A lone histidine, set among the arginines of one helix, marked the site addressed on large ribosomal subunit protein uL18. The target and the starting three-helix, 65-residue minibinder were as follows.

Target: MRRSSENKNSRRQIRHARVRARVSGTKEKPRLSVFRSLRNITVQLIDDTASKTLCQSGGKEVGKEKVENYSGKCAVAYLAGKKLAEKAKALGVTKAVFDRGGYQYHGRVAALAAGARDGGLEF

Starting binder: QSMLERLLEIADEYFDKNGALNVSFQQFVDEAERQIGRPLLPYEREIVMTIYEVYREDALELANQ

In silico complex, binder last:
């Protein structure tokens, strides 16, 4: 039976901290972070334990390839995600924790995630 | 409120009510989907799995004291 009642709030905060630590990025399983502006999209793989970006990609560095099922900004987002996954593979990174940055999982963010997965990242 | 914060709140309520060692992963998934009002997206399911593991580990630590 049970911890004393004075520890209940402390235990809750400890559990929350443990969850947050596991969903935070590391060198081996970095955080995939998306930033979306009016005209651009960027994505980074972040090692939160070192406060360091391991690699990044964005719409400005991808070409205008045709992408099946995507057009416009979504095609750019897809390619940016795929490019990120290629850079990750070169670093030996195959897994990530997804952080959509408060954006809905629609449109450009979903296309970027699909591209990253198609490029070989697991999340 | 972020989805992580929302899922943590759901977990706090659900595990406290039912006893963490009495909750299966599927039961927690079902409750989260009920409160959110839709199926979990793949990344949300990963968060739910992480929460489940942590809360179960915490409960096992207490049971072994």
């Amino acid at each position: 039976m049970r911890r004393s009642s004075e520890n209940k709030n402390s235990r809750r905060q400890i559990r929350h901290a443990r969850v947050r630590a596991r969903v935070s990025g590391t060198k081996e399983k970095p955080r995939l972070s998306v930033f979306r502006s009016l005209r651009n999209i960027t994505v980074q793989l972040i090692d939160d334990t070192a406060s360091k970006t391991l690699c990044q990609s964005g719409g400005k560095e991808v070409g205008k390839e045709k992408v099946e099922n995507y057009s416009g900004k979504c095609a750019v987002a897809y390619l940016a995600g795929k490019k990120l996954a290629e850079k990750a593979k070169a670093l030996g990174v195959t897994k990530a924790v997804f952080d959509r940055g408060g954006y809905q999982y629609h449109g450009r963010v979903a296309a970027l995630a699909a591209g990253a997965r198609d490029g070989g990242l697991e999340f | 409120q972020s989805m992580l914060e929302r899922l943590l709140e759901i977990a706090d309520e659900y595990f406290d009510k039912n006893g963490a060692l009495n909750v299966s992963f599927q039961q927690f998934v079902d409750e989260a989907e009920r409160q959110i009002g839709r199926p979990l997206l793949p990344y949300e399911r990963e968060i739910v799995m992480t929460i489940y593991e942590v809360y179960r580990e915490d409960a096992l630590e207490l049971a072994n004291q």

All structures and changes in binding were computed, and none was checked by experiment.

At the start, binder Asp12 and Tyr55 hydrogen-bonded to that histidine, target His16. Binder Leu8, Ile51 and Val54 packed against target Val19, and acidic side chains paired with the surrounding arginines. Each round edited the parent sequence, the best binder so far, which was replaced only when a variant surpassed it.

## Round 1: Glu46Asp

Once Glu46Asp was introduced, the predicted interaction remained about the same. Neither side chain at this helix 3 position touched the target steadily, so the shortening had little to disturb. The edit was not retained.

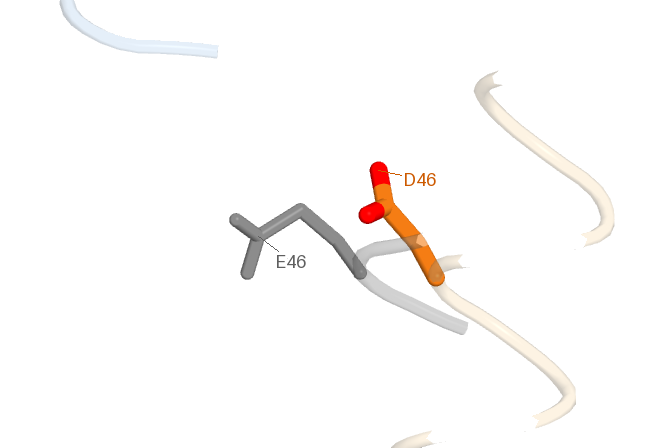
Glu46Asp, with no target residue near enough to draw; close-ups show the old side chain in gray, the new in orange and target residues in blue. In every panel, a dashed line is a polar contact in that particular model; the text counts only contacts that most of the models share.

## Round 2: Glu57Trp

Glu57Trp was expected to strengthen binding, and it entered the parent sequence. Position 57, in helix 3, gave up a salt bridge to target Arg22, and the tryptophan found no steady partner. The binder shifted, however: its Asp16 paired with target Arg12, its Glu46 hydrogen-bonded to target Ser33, and its Tyr43 left target Phe98 and Tyr105 for Ser51. The benefit probably came from this repositioning.

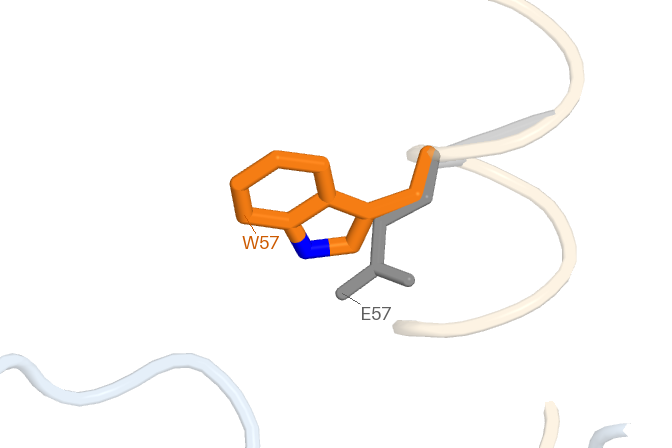
Glu57Trp, with the old binder laid onto the new pose and no target residue within drawing range.

## Round 3: Asp16Leu/Leu62Tyr

Asp16Leu/Leu62Tyr in the binder weakened predicted binding. Leucine in helix 1 could not maintain the aspartate's salt bridges to target Lys8 and Arg12. Tyr62 only grazed target Arg3 and Arg11, whereas Leu62 had rested against Arg11. Either loss could have contributed.

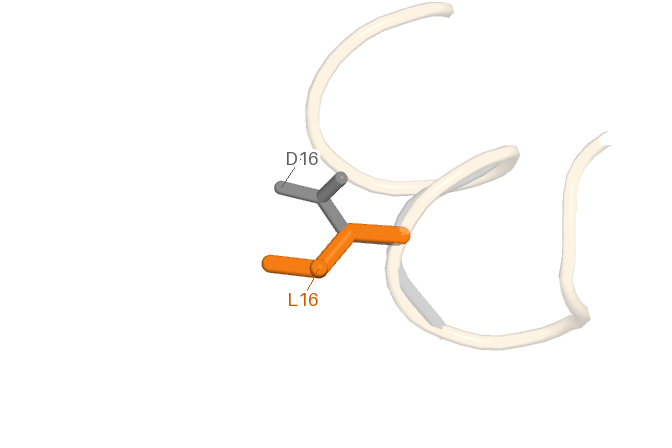
Asp16Leu, with the old binder superimposed on the new pose and no target residue close enough to show.

## Round 4: Lys17Glu/Glu46Asp

Computed affinity following Lys17Glu/Glu46Asp was much higher, and both edits were carried forward. Asp46 kept the salt bridge to target Arg31 and the hydrogen bond to Ser33 that Glu46 made in the shifted pose, but no longer sat close to the like-charged target Asp99. Position 17, in helix 1, made no steady contact, although its charge reversal may have suited the basic site. Neither edit was tested alone in this pose.

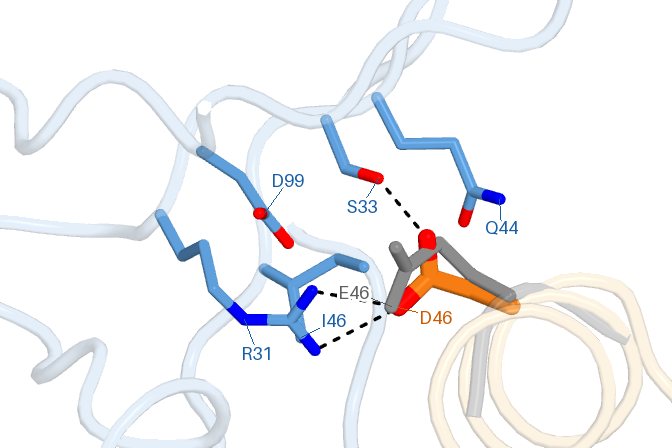
Glu46Asp beside target Arg31, Ser33, Gln44, Ile46 and Asp99.

## Round 5: Asp12Met/Glu53Asp

When Asp12Met/Glu53Asp was introduced, modelled binding declined sharply. Met12 still lay against target Arg12 but lost the salt bridge to Arg15 and the hydrogen bond to His16. In helix 3, the shorter Asp53 lost the glutamate's links to target Arg22 and the Gly102 backbone. Two polar anchors thus disappeared together.

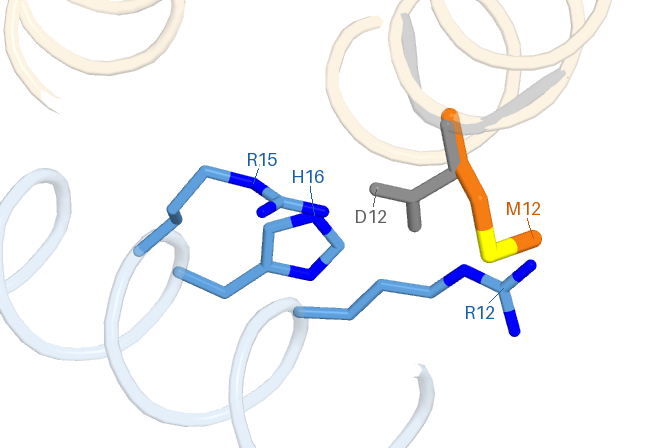
Asp12Met with target Arg12, Arg15 and His16.

## Round 6: Asp12Tyr

With Asp12Tyr alone, the predicted interaction became far weaker. The variant could not be placed reliably, so its contacts were unknown. As with methionine, a larger, neutral residue had replaced the carboxylate, suggesting that target Arg15 and His16 favored a compact acidic partner.

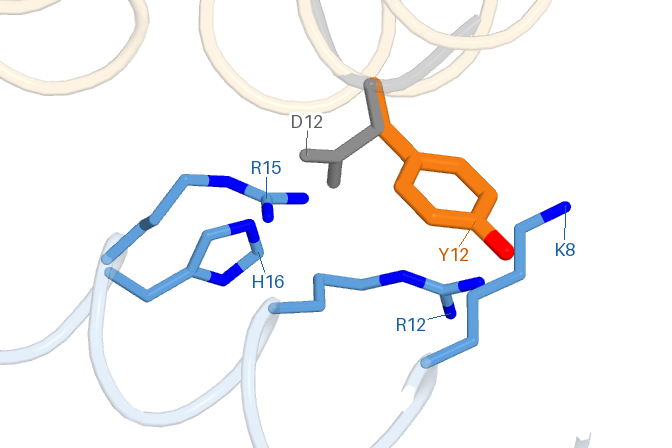
Asp12Tyr, laid onto the earlier pose, near target Lys8, Arg12, Arg15 and His16.

## Round 7: Asp46Ser

Asp46Ser was predicted to strengthen binding and joined the parent sequence. Serine exchanged the salt bridge with target Arg31 for a hydrogen bond and kept the bond to Ser33. Binder Tyr43 gained a backbone hydrogen bond to target Gln44, and binder Thr50 settled against target Val19 and Val23. The small hydroxyl side chain may have let helix 3 seat more closely.

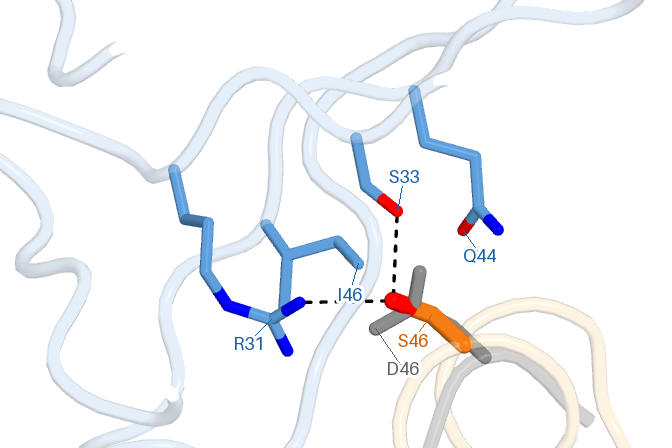
Asp46Ser among target Arg31, Ser33, Gln44 and Ile46.

## Round 8: Glu5Ile/Phe25Arg

Glu5Ile/Phe25Arg reduced modelled binding. Isoleucine in helix 1 removed a salt bridge to target Arg20, while arginine in helix 2 abandoned the aromatic packing against target Phe35. Both also made the binder less negative, a plausible disadvantage against so basic a surface.

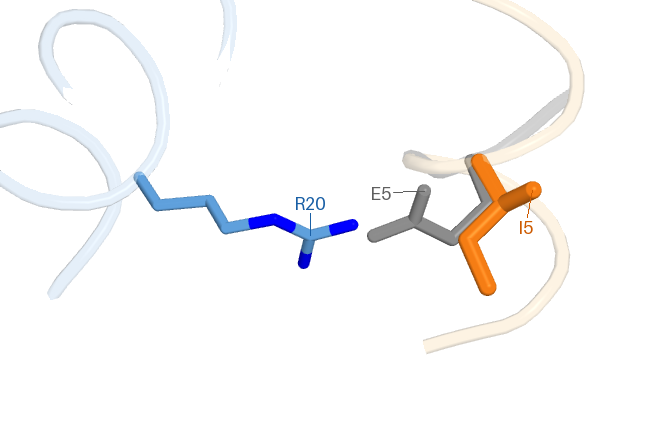
Glu5Ile opposite target Arg20.

## Round 9: Ile51Gln/Asp58Glu

Predicted affinity after Ile51Gln/Asp58Glu was much lower, and no dependable pose emerged. In the parent sequence, Ile51 had covered target Val19, and Asp58 had bridged target Arg11, Arg15 and Arg18. A polar amide may have spoiled the hydrophobic contact, or the longer acid may have fitted the arginine cluster poorly.

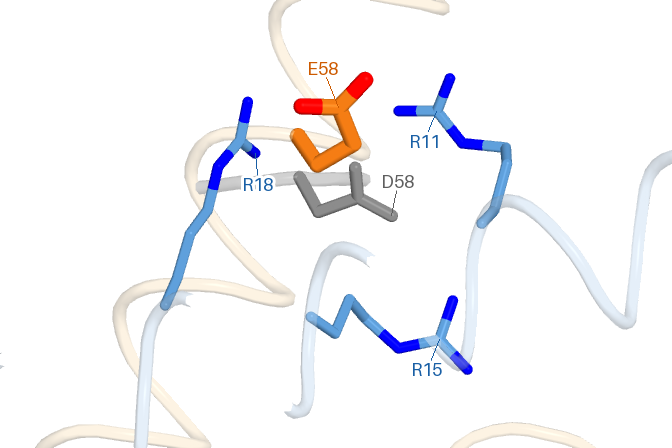
Asp58Glu, placed on the earlier pose, with target Arg11, Arg15 and Arg18.

## Round 10: Thr50Trp

When Thr50Trp was introduced, computed binding fell steeply. Threonine had nestled against target Val19, Arg22 and Val23. Tryptophan kept Arg22 and reached Asp99 and Gly101, hydrogen-bonding to the former, but left both valines. Binder Phe25, Tyr43 and Ser46 also lost contacts, suggesting that the ring was too bulky for this part of helix 3.

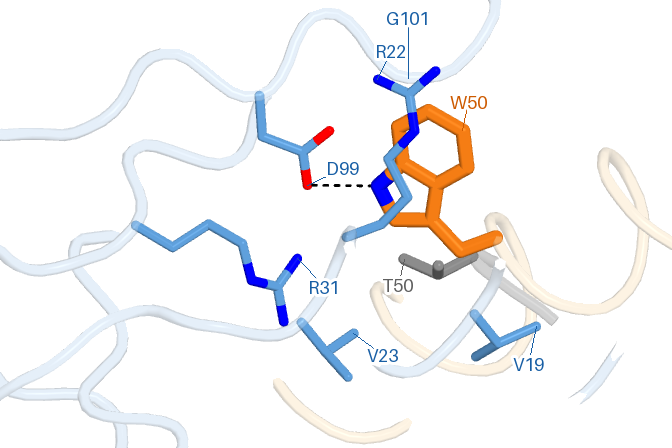
Thr50Trp amid target Val19, Arg22, Val23, Arg31, Asp99 and Gly101.

## Round 11: Ser46Gly/Val54Leu

Once Ser46Gly/Val54Leu was in place, the modelled interaction weakened greatly. Glycine had no hydroxyl to offer target Arg31 and Ser33, and it generally destabilizes helices. Leu54 kept target Arg18 and Val19 but traded Arg15 for Arg22, which lost its salt bridge to binder Glu53. The two effects could not be separated.

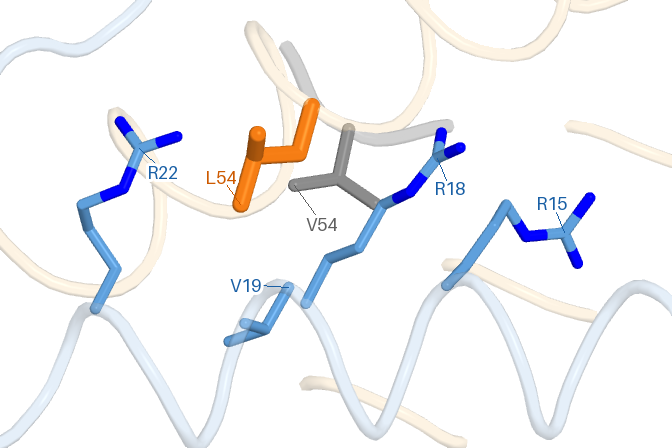
Val54Leu against target Arg15, Arg18, Val19 and Arg22.

## Round 12: Met49Arg/Trp57Glu

Met49Arg/Trp57Glu was expected to weaken binding substantially. Arg49, in helix 3, scarcely reached target Phe35, against which methionine had packed. Glu57 restored the salt bridge to target Arg22, where tryptophan had only brushed Arg18, yet binder Tyr43 lost its backbone hydrogen bonds to target Gln44 and Thr53. The recovered charge pair apparently did not compensate.

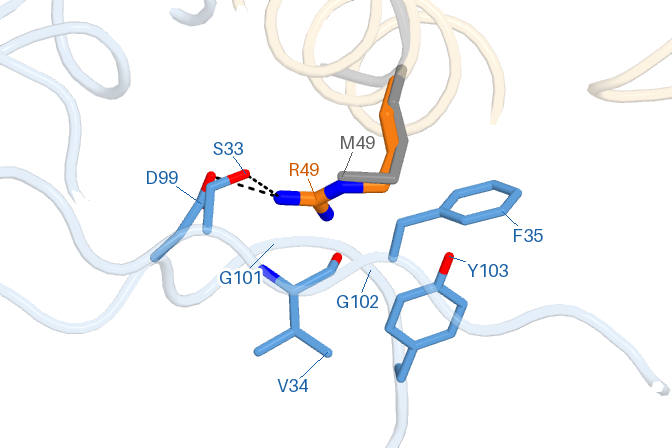
Met49Arg near target Phe35 and its surroundings, including Ser33, Asp99 and Tyr103.

## Round 13: Leu4Val

Leu4Val left predicted binding essentially as it was, and it was not adopted. Leucine in helix 1 had only skimmed target Val19, Arg20 and Val23, and valine skimmed Val23 alone. The position appeared peripheral, although a few contacts lapsed elsewhere.

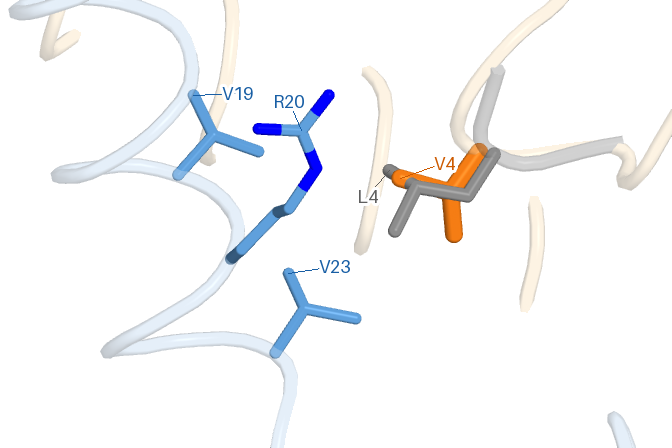
Leu4Val alongside target Val19, Arg20 and Val23.

## Round 14: Phe25Val/Tyr55Glu

Modelled affinity following Phe25Val/Tyr55Glu was lower. Valine, like arginine earlier, failed to hold target Phe35. Glu55, in helix 3, gave up the tyrosine's hydrogen bond to target His16 and formed a salt bridge with Arg15. Binder Asp12 lost its own bridge to that arginine, so the new pair may merely have displaced an existing one.

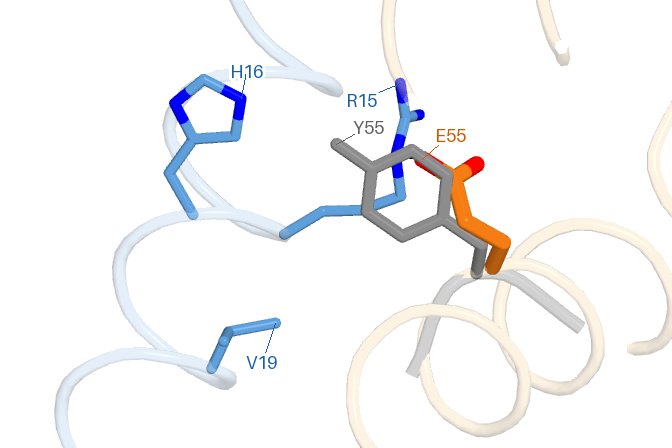
Tyr55Glu with target Arg15, His16 and Val19.

## Round 15: Ser46Asp/Trp57Glu

When Ser46Asp/Trp57Glu undid two earlier edits, predicted binding declined markedly. Glu57 again paired with target Arg22, but the pose shifted, and Asp46 made no steady contact where serine had bonded to target Arg31 and Ser33. Binder Glu5, Phe25 and Pro42 also lost contacts. This was consistent with Trp57 influencing placement, although its role was not isolated here.

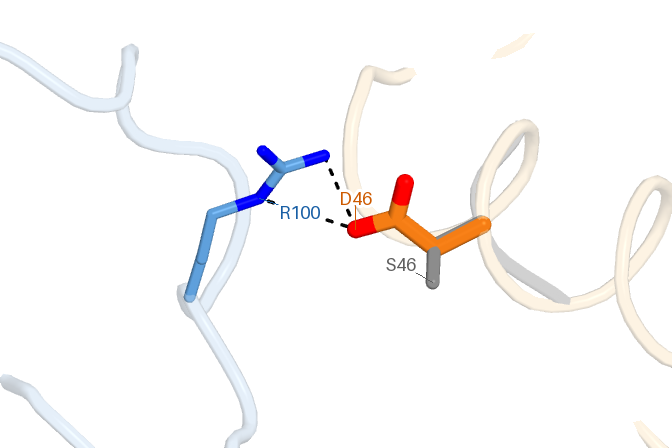
Ser46Asp near target Arg100, with the old binder laid onto the new pose.

## Round 16: Glu53Tyr

With Glu53Tyr, the computed interaction held roughly steady, and the parent sequence stood. Tyrosine lost the salt bridge to target Arg22 and the hydrogen bond to the Gly102 backbone, but lay against Gly101 and Gly102. Ring packing on this glycine loop may have offset the polar losses.

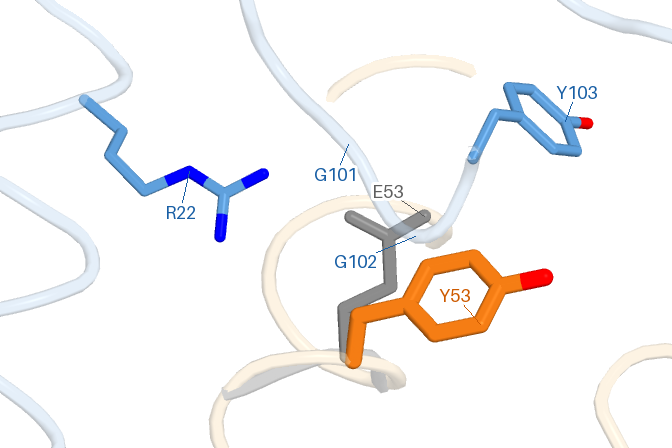
Glu53Tyr beside target Arg22, Gly101, Gly102 and Tyr103.

## Round 17: Glu61Leu

Glu61Leu was predicted to leave binding about unchanged and was not kept. Leucine, near the end of helix 3, dropped the salt bridge to target Arg18 and made no steady contact. That bridge seemed dispensable, perhaps because binder Asp58 also engaged Arg18.

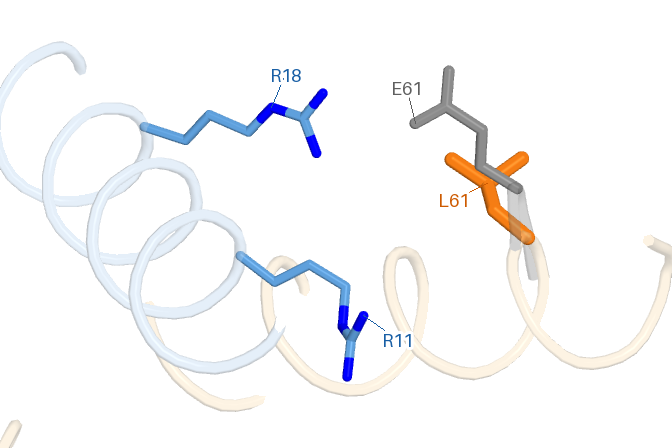
Glu61Leu with target Arg11 and Arg18.

## Final design and target preferences

The best design, from round 7, carried Lys17Glu/Glu46Ser/Glu57Trp. Its interface was modelled with confidence, and its predicted binding far exceeded that of the starting binder.

Final binder: QSMLERLLEIADEYFDENGALNVSFQQFVDEAERQIGRPLLPYERSIVMTIYEVYRWDALELANQ

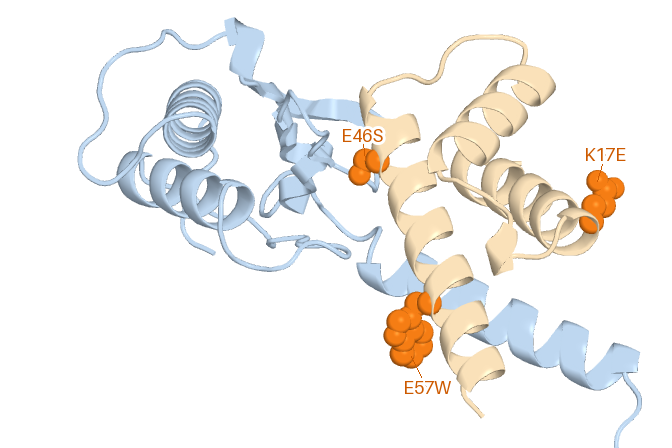
The final complex, with the target in pale blue, the binder in pale orange and side chains differing from the start as orange spheres.

The predictions favored short acids facing the target's basic helix: binder Asp12 at target Arg15 and His16, and probably binder Asp58 at Arg11, Arg15 and Arg18. Between the target's helix and strands, they favored small side chains, namely binder Thr50 against target Val19 and Val23, and binder Ser46 hydrogen-bonded to target Arg31 and Ser33. Trp57 was preferred to glutamate, apparently through its effect on the pose.

Paired edits gave less certain support for binder Ile51 and Val54 on target Val19, binder Phe25 and Met49 on target Phe35, binder Tyr55 at target His16, and acids at binder positions 5, 16 and 17. Binder position 4 tolerated valine, 53 tyrosine and 61 leucine.

The predictions argued against large neutral residues at binder position 12, bulk at 50, and probably polar or charged replacements at the hydrophobic contacts. They also cautioned against valuing a salt bridge for its own sake, since the one from binder Glu57 to target Arg22 belonged to the poorer design in every comparison that changed that residue.